Client: The target is the ADP-ribose glycohydrolase OARD1: MAGSPNEDSEGSRITYVKGDLFACPKTDSLAHCISEDCRMGAGIAVLFKKKFGGVQELLSQQKKSGEVAVLKRDGRYIYYLITKKRASHKPTYENLQKSLEAMKSHCLKNGVTDLSMPRIGCGLDRLQWEHVSAMIEEVFDATDIRITVYTL

The starting design is an 89-residue minibinder: MTAVEREMQRLFREAQRLFREARRLARHASPDLQEQFADLRDILADVRQDYERANYENMTPEEADELRHAINYIIEHFRTLIAMIRAEQ

Where do they meet?

Consultant: Mostly on the target's loops, around Arg39 to Ala42, Arg86 to Lys90 and Leu124 to Arg126, and on a helix carrying Val46, Lys49 and Lys50. The binder uses its second and third helices. All the structures and changes in binding here are computed, and none is measured. Each variant is compared with the template, the best design so far.

Client: What about Ala70Leu? That alanine, in the binder's third helix, rests against target Ser88.

Consultant: It is strongly disfavored by the calculation. No reliable bound arrangement emerges, so I can only suggest that a branched, hydrophobic side chain fits poorly against this polar loop.

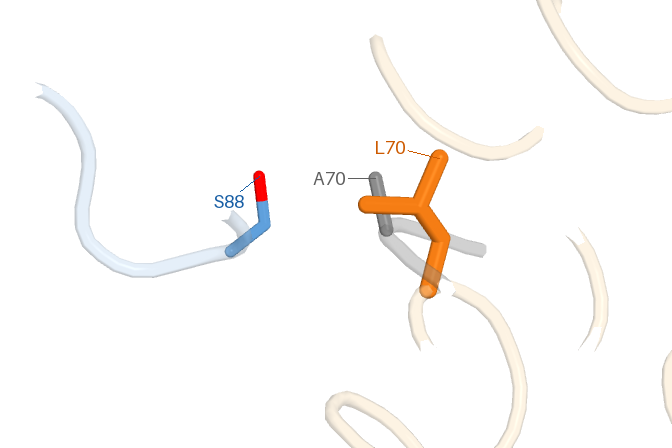
Ala70Leu beside target Ser88, with the old side chain gray, the new one orange and target residues blue. Throughout, dashed lines are the polar contacts of just the one model drawn; some don't hold up in repeat predictions, and the text doesn't count them.

Client: And Asp42Gln with Tyr73Trp? Binder Asp42, in the second helix, forms a salt bridge with target Arg39, while Tyr73 lies against target Ala87 and Ser88.

Consultant: The pair is predicted to improve binding and becomes the template. Gln42 still leans on Arg39, without the charge pairing, and the larger ring of Trp73 also reaches target Ala42. Extra buried surface may help, but either edit could be responsible.

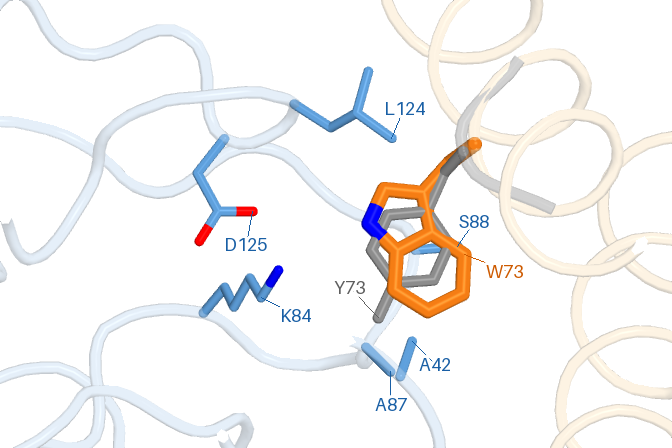
Tyr73Trp among target Ala42, Ala87, Ser88 and Leu124.

Client: What of Leu44Phe and Thr80Glu, in the second and third helices? Neither original residue keeps contact with the target.

Consultant: This variant ranks higher, and both edits are carried forward. The new residues also stay off the target, but binder Asp50 gains a salt bridge with target Arg86, and Trp73 a hydrogen bond to the backbone of target Ala87. The effect is presumably indirect, perhaps a shift in how the helices sit.

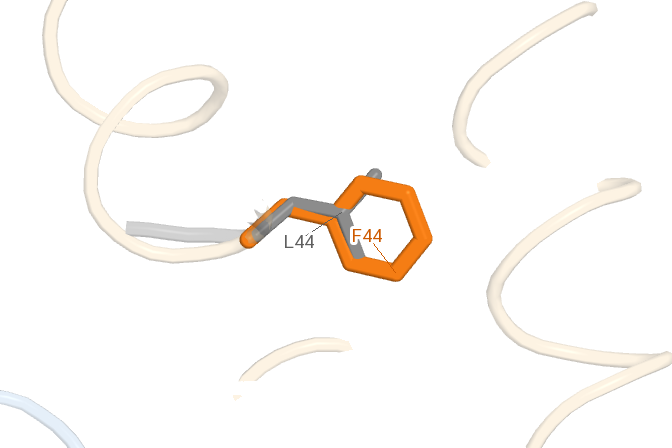
Leu44Phe, with no target residue near enough to draw.

Client: Consider Glu35Asp with Gln36Phe. Binder Glu35 pairs with target Lys49, and Gln36 touches target Val46 and hydrogen-bonds to the backbone of target Gly41.

Consultant: Expect a much weaker binder. The shorter Asp35 loses Lys49, and Phe36 lies against target Gly41 and Ala42 but cannot make the hydrogen bond. Either lost polar contact could be costly.

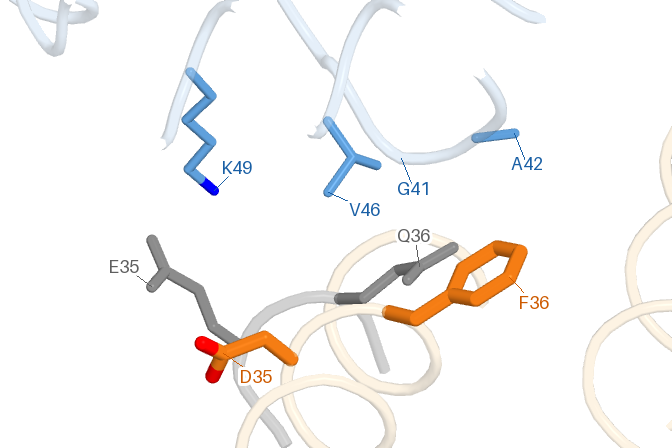
Gln36Phe and Glu35Asp near target Gly41, Ala42, Val46 and Lys49.

Client: How does Asn55Asp fare? It sits in a binder loop with no lasting target contact.

Consultant: The ranking is essentially unchanged, so the template stays. Asp55 finds no partner either, and its charge is probably too remote to matter.

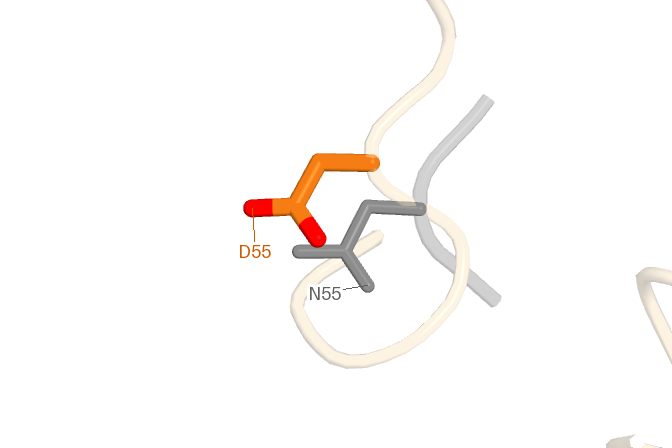
Asn55Asp, with no target residue within drawing range.

Client: What about Glu35Arg and Glu66His? Glu35 has its bridge to target Lys49, while Glu66, in the third helix, has no stable partner.

Consultant: They are predicted to impair binding. Neither new residue holds on to the target, although binder Asp46 gains a bridge to target Arg39. A positive charge facing Lys49 is a plausible cause, as is removing acids near such a basic surface.

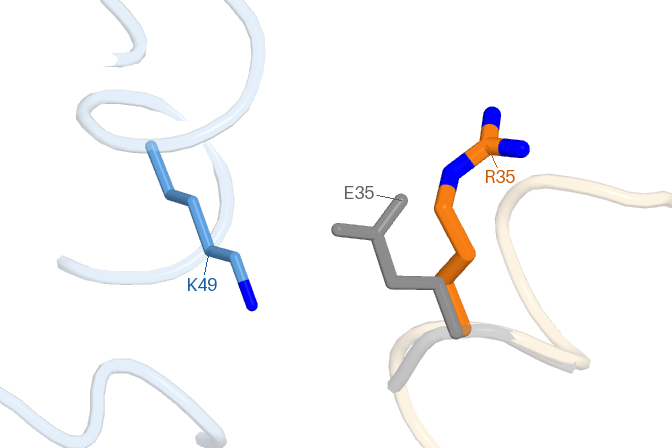
Glu35Arg beside target Lys49.

Client: And Asp32Glu with Leu40Ser? Binder Asp32 forms a salt bridge with target Lys50, and Leu40 covers target Gly41.

Consultant: That variant ranks far lower. Glu32 keeps the bridge, whereas Ser40 only grazes Gly41. Binder Trp73 gains target Leu124, but the bridges from binder Asp50 and Asp65 to target Arg86 and Lys90 disappear. I suspect the lost hydrophobic cover over the glycine, though the edits are not separated.

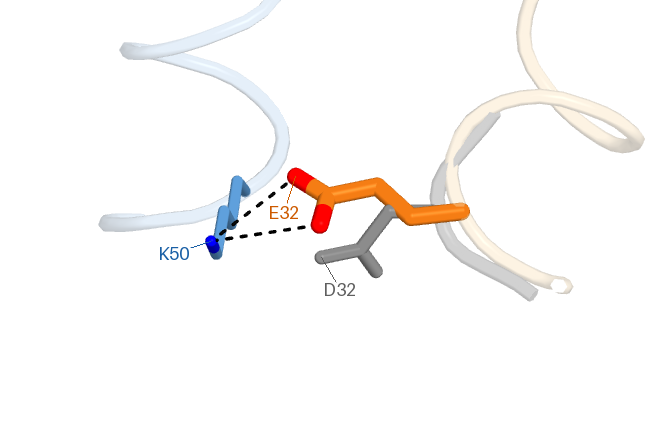
Asp32Glu beside target Lys50.

Client: Take Gln36Trp with Asp39Trp. Gln36 meets target Val46 and the Gly41 backbone, and binder Asp39 touches Gly41 and pairs with target Lys49.

Consultant: The calculation heavily disfavors them, and it cannot place the binder with any certainty. The bulky rings may crowd the Gly41 loop while removing its polar partners.

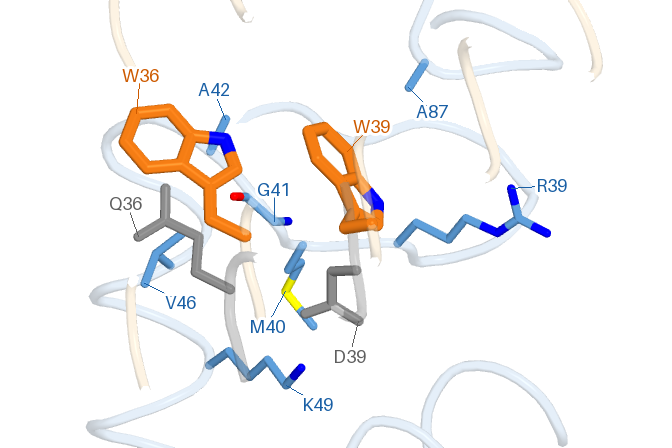
Asp39Trp and Gln36Trp near target Arg39, Gly41, Val46 and Lys49.

Client: What does Ala70Gln do, where the alanine meets target Ser88?

Consultant: Predicted binding is about the same, and the alanine stays. Gln70 hydrogen-bonds to Ser88 and reaches target His89, for no net gain. Since glutamine is tolerated, leucine's trouble was probably its shape or nonpolar character more than size alone.

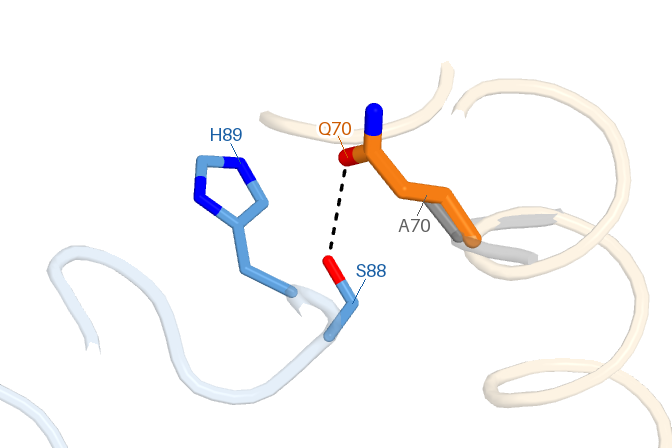
Ala70Gln beside target Ser88 and His89.

Client: And His77Ala? That histidine, in the third helix, contacts target Ala42 and Leu124.

Consultant: It is expected to be a stronger binder and is the new template. Ala77 hardly reaches Ala42, but binder Trp73 now meets Leu124, His69 meets target Asp125, and Asp39 pairs with target Arg39. Binder Asp39 leaves target Gly41, and the Asp50 and Asp65 bridges go. Removing bulk may let the helix settle more comfortably.

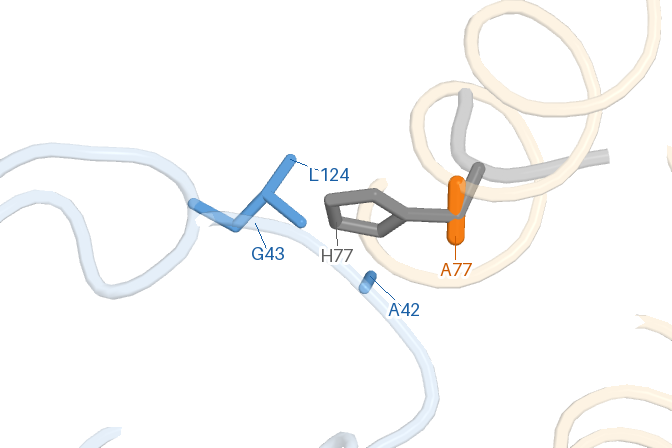
His77Ala near target Ala42, Gly43 and Leu124.

Client: What about Ile43Val with Asp50Ser? Binder Ile43 sits against target Arg39 and Ala87, and Asp50 just brushes target His89.

Consultant: A large drop in binding is predicted. Val43 keeps Ala87 but loses Arg39, Ser50 has no partner, and binder Asp46 no longer nestles against target Arg86. Valine may leave a gap, though the missing negative charge could also matter.

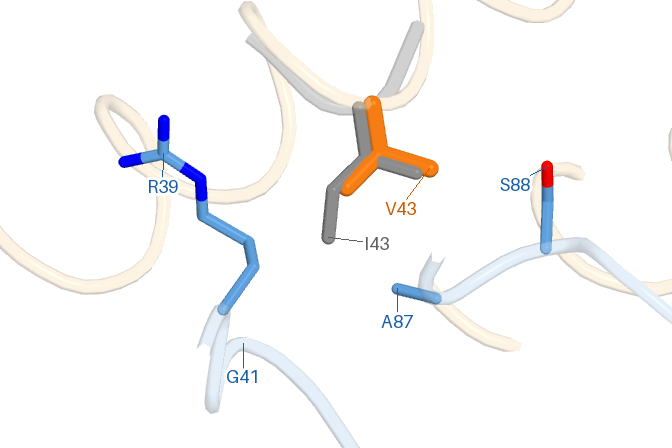
Ile43Val near target Arg39, Gly41, Ala87 and Ser88.

Client: How about Asp39Gln and Ile43Asn? Binder Asp39 bridges to target Arg39 and Lys49, next to Ile43 on Arg39 and Ala87.

Consultant: They rank lower. Gln39 lies along target Arg39, Met40 and Gly41 without salt bridges, and Asn43 makes only glancing contacts. Binder Asp46 picks up Arg39, which apparently cannot offset the lost charge pairing and hydrophobic fit.

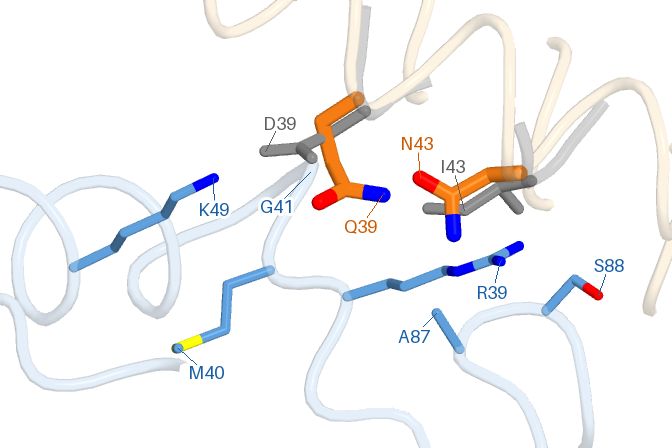
Asp39Gln and Ile43Asn near target Arg39, Met40, Gly41, Lys49 and Ala87.

Client: And Ile43Tyr with Asp46Glu? Ile43 has those same neighbours, while binder Asp46 pairs with target Arg86, close to the like charge of target Asp37.

Consultant: This combination is disfavored by the calculation. Tyr43 adds a hydrogen bond to the backbone of target Gly41, and Glu46 keeps Arg86 but remains near Asp37. Binder Glu35 loses its bridge, Gln36 its hydrogen bond and Leu40 its hold on Gly41, so the ring may be displacing that stretch of helix.

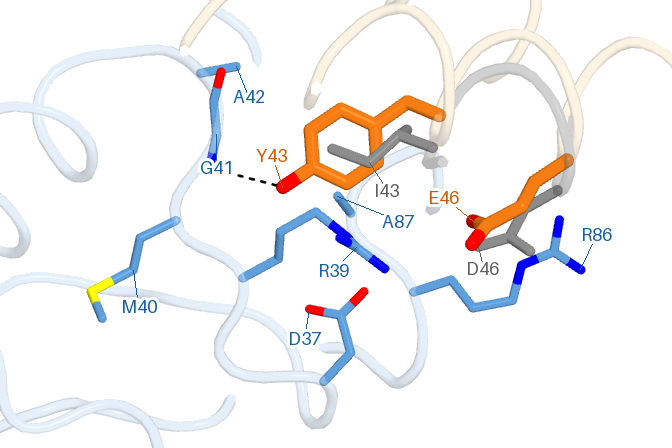
Ile43Tyr and Asp46Glu near target Asp37, Arg39, Gly41, Arg86 and Ala87.

Client: What happens with Trp73Tyr? The tryptophan touches target Ala42, Ala87, Ser88 and Leu124 and bonds to the Ala87 backbone.

Consultant: It ranks about level with the template, which keeps Trp73. Tyr73 gives up Ala42 and the hydrogen bond but retains the rest. Either ring seems adequate here, which cautions against crediting tryptophan for the earlier gain.

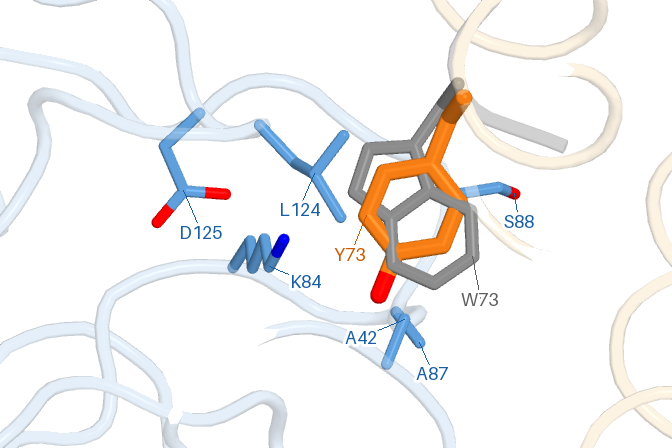
Trp73Tyr among target Ala42, Ala87, Ser88 and Leu124.

Client: What of Gln42His and Ala77Met? Binder Gln42 leans on target Arg39, and Ala77 scarcely meets target Ala42.

Consultant: A weaker binder is expected. His42 keeps Arg39, and Met77 reaches Ala42 and Leu124, as histidine once did. Binder His69 loses target Asp125, and Trp73 its hydrogen bond. That fits a preference for a small residue at 77, although His42 may contribute.

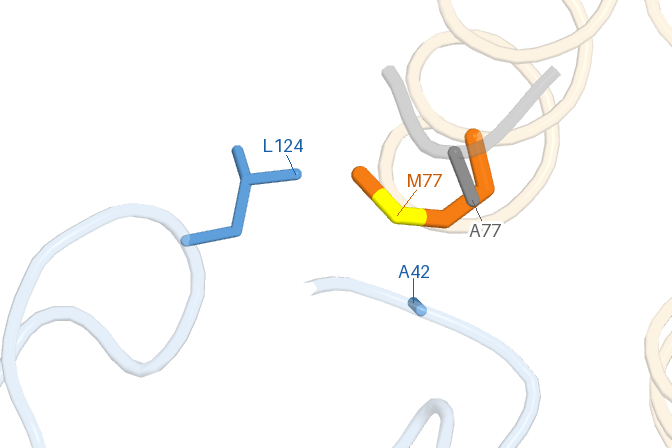
Ala77Met beside target Ala42 and Leu124.

Client: And Ile43Met with Trp73Leu? Ile43 meets target Arg39 and Ala87, and Trp73 spans target Ala42, Ala87, Ser88 and Leu124.

Consultant: The variant ranks lower. Met43 extends to target Gly41, while binder Gln36 and Leu40 lose their contacts there. Leu73 keeps only Ser88 and Leu124. Crowding at 43 or the missing ring could explain it.

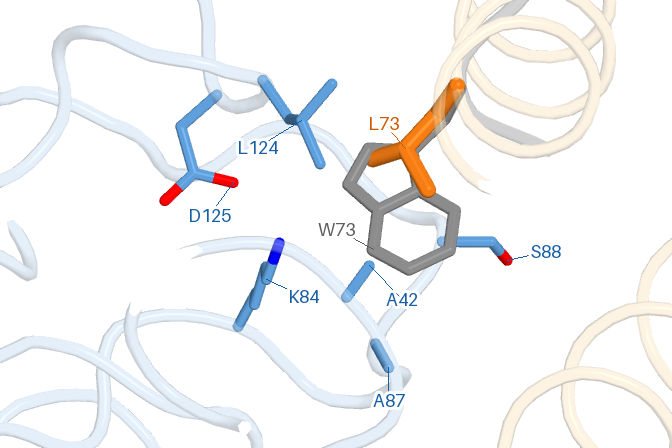
Trp73Leu among target Ala42, Ala87, Ser88 and Leu124.

Client: Which design comes out best overall?

Consultant: The one carrying Asp42Gln, Leu44Phe, Tyr73Trp, His77Ala and Thr80Glu. It ranks far above the start, with a confidently predicted interface: MTAVEREMQRLFREAQRLFREARRLARHASPDLQEQFADLRQIFADVRQDYERANYENMTPEEADELRHAINWIIEAFRELIAMIRAEQ

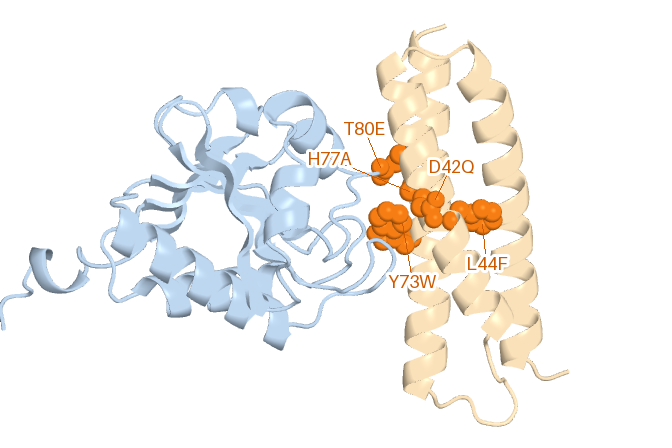
The final complex, with the target pale blue, the binder pale orange and the changed side chains as orange spheres.

Client: So what does this target want from a binder?

Consultant: The predictions favor acids at binder positions 32, 35, 39 and 46, facing the target's Lys50, Lys49, Arg39 and Arg86. Around target Gly41 they favor Gln36 for the backbone hydrogen bond and Leu40 as cover, with Ile43 fitted against target Arg39 and Ala87. In the third helix they favor tryptophan or tyrosine at 73, alanine or glutamine at 70 and a small residue at 77, while His69 and Glu76 meet the target's Leu124 to Arg126 loop.

They argue against leucine at 70, bulky rings at 36 and 39, shortening or reversing the acid at 35, serine at 40 and replacing Ile43. Apart from leucine at 70, those warnings come from paired edits, so each is less certain alone.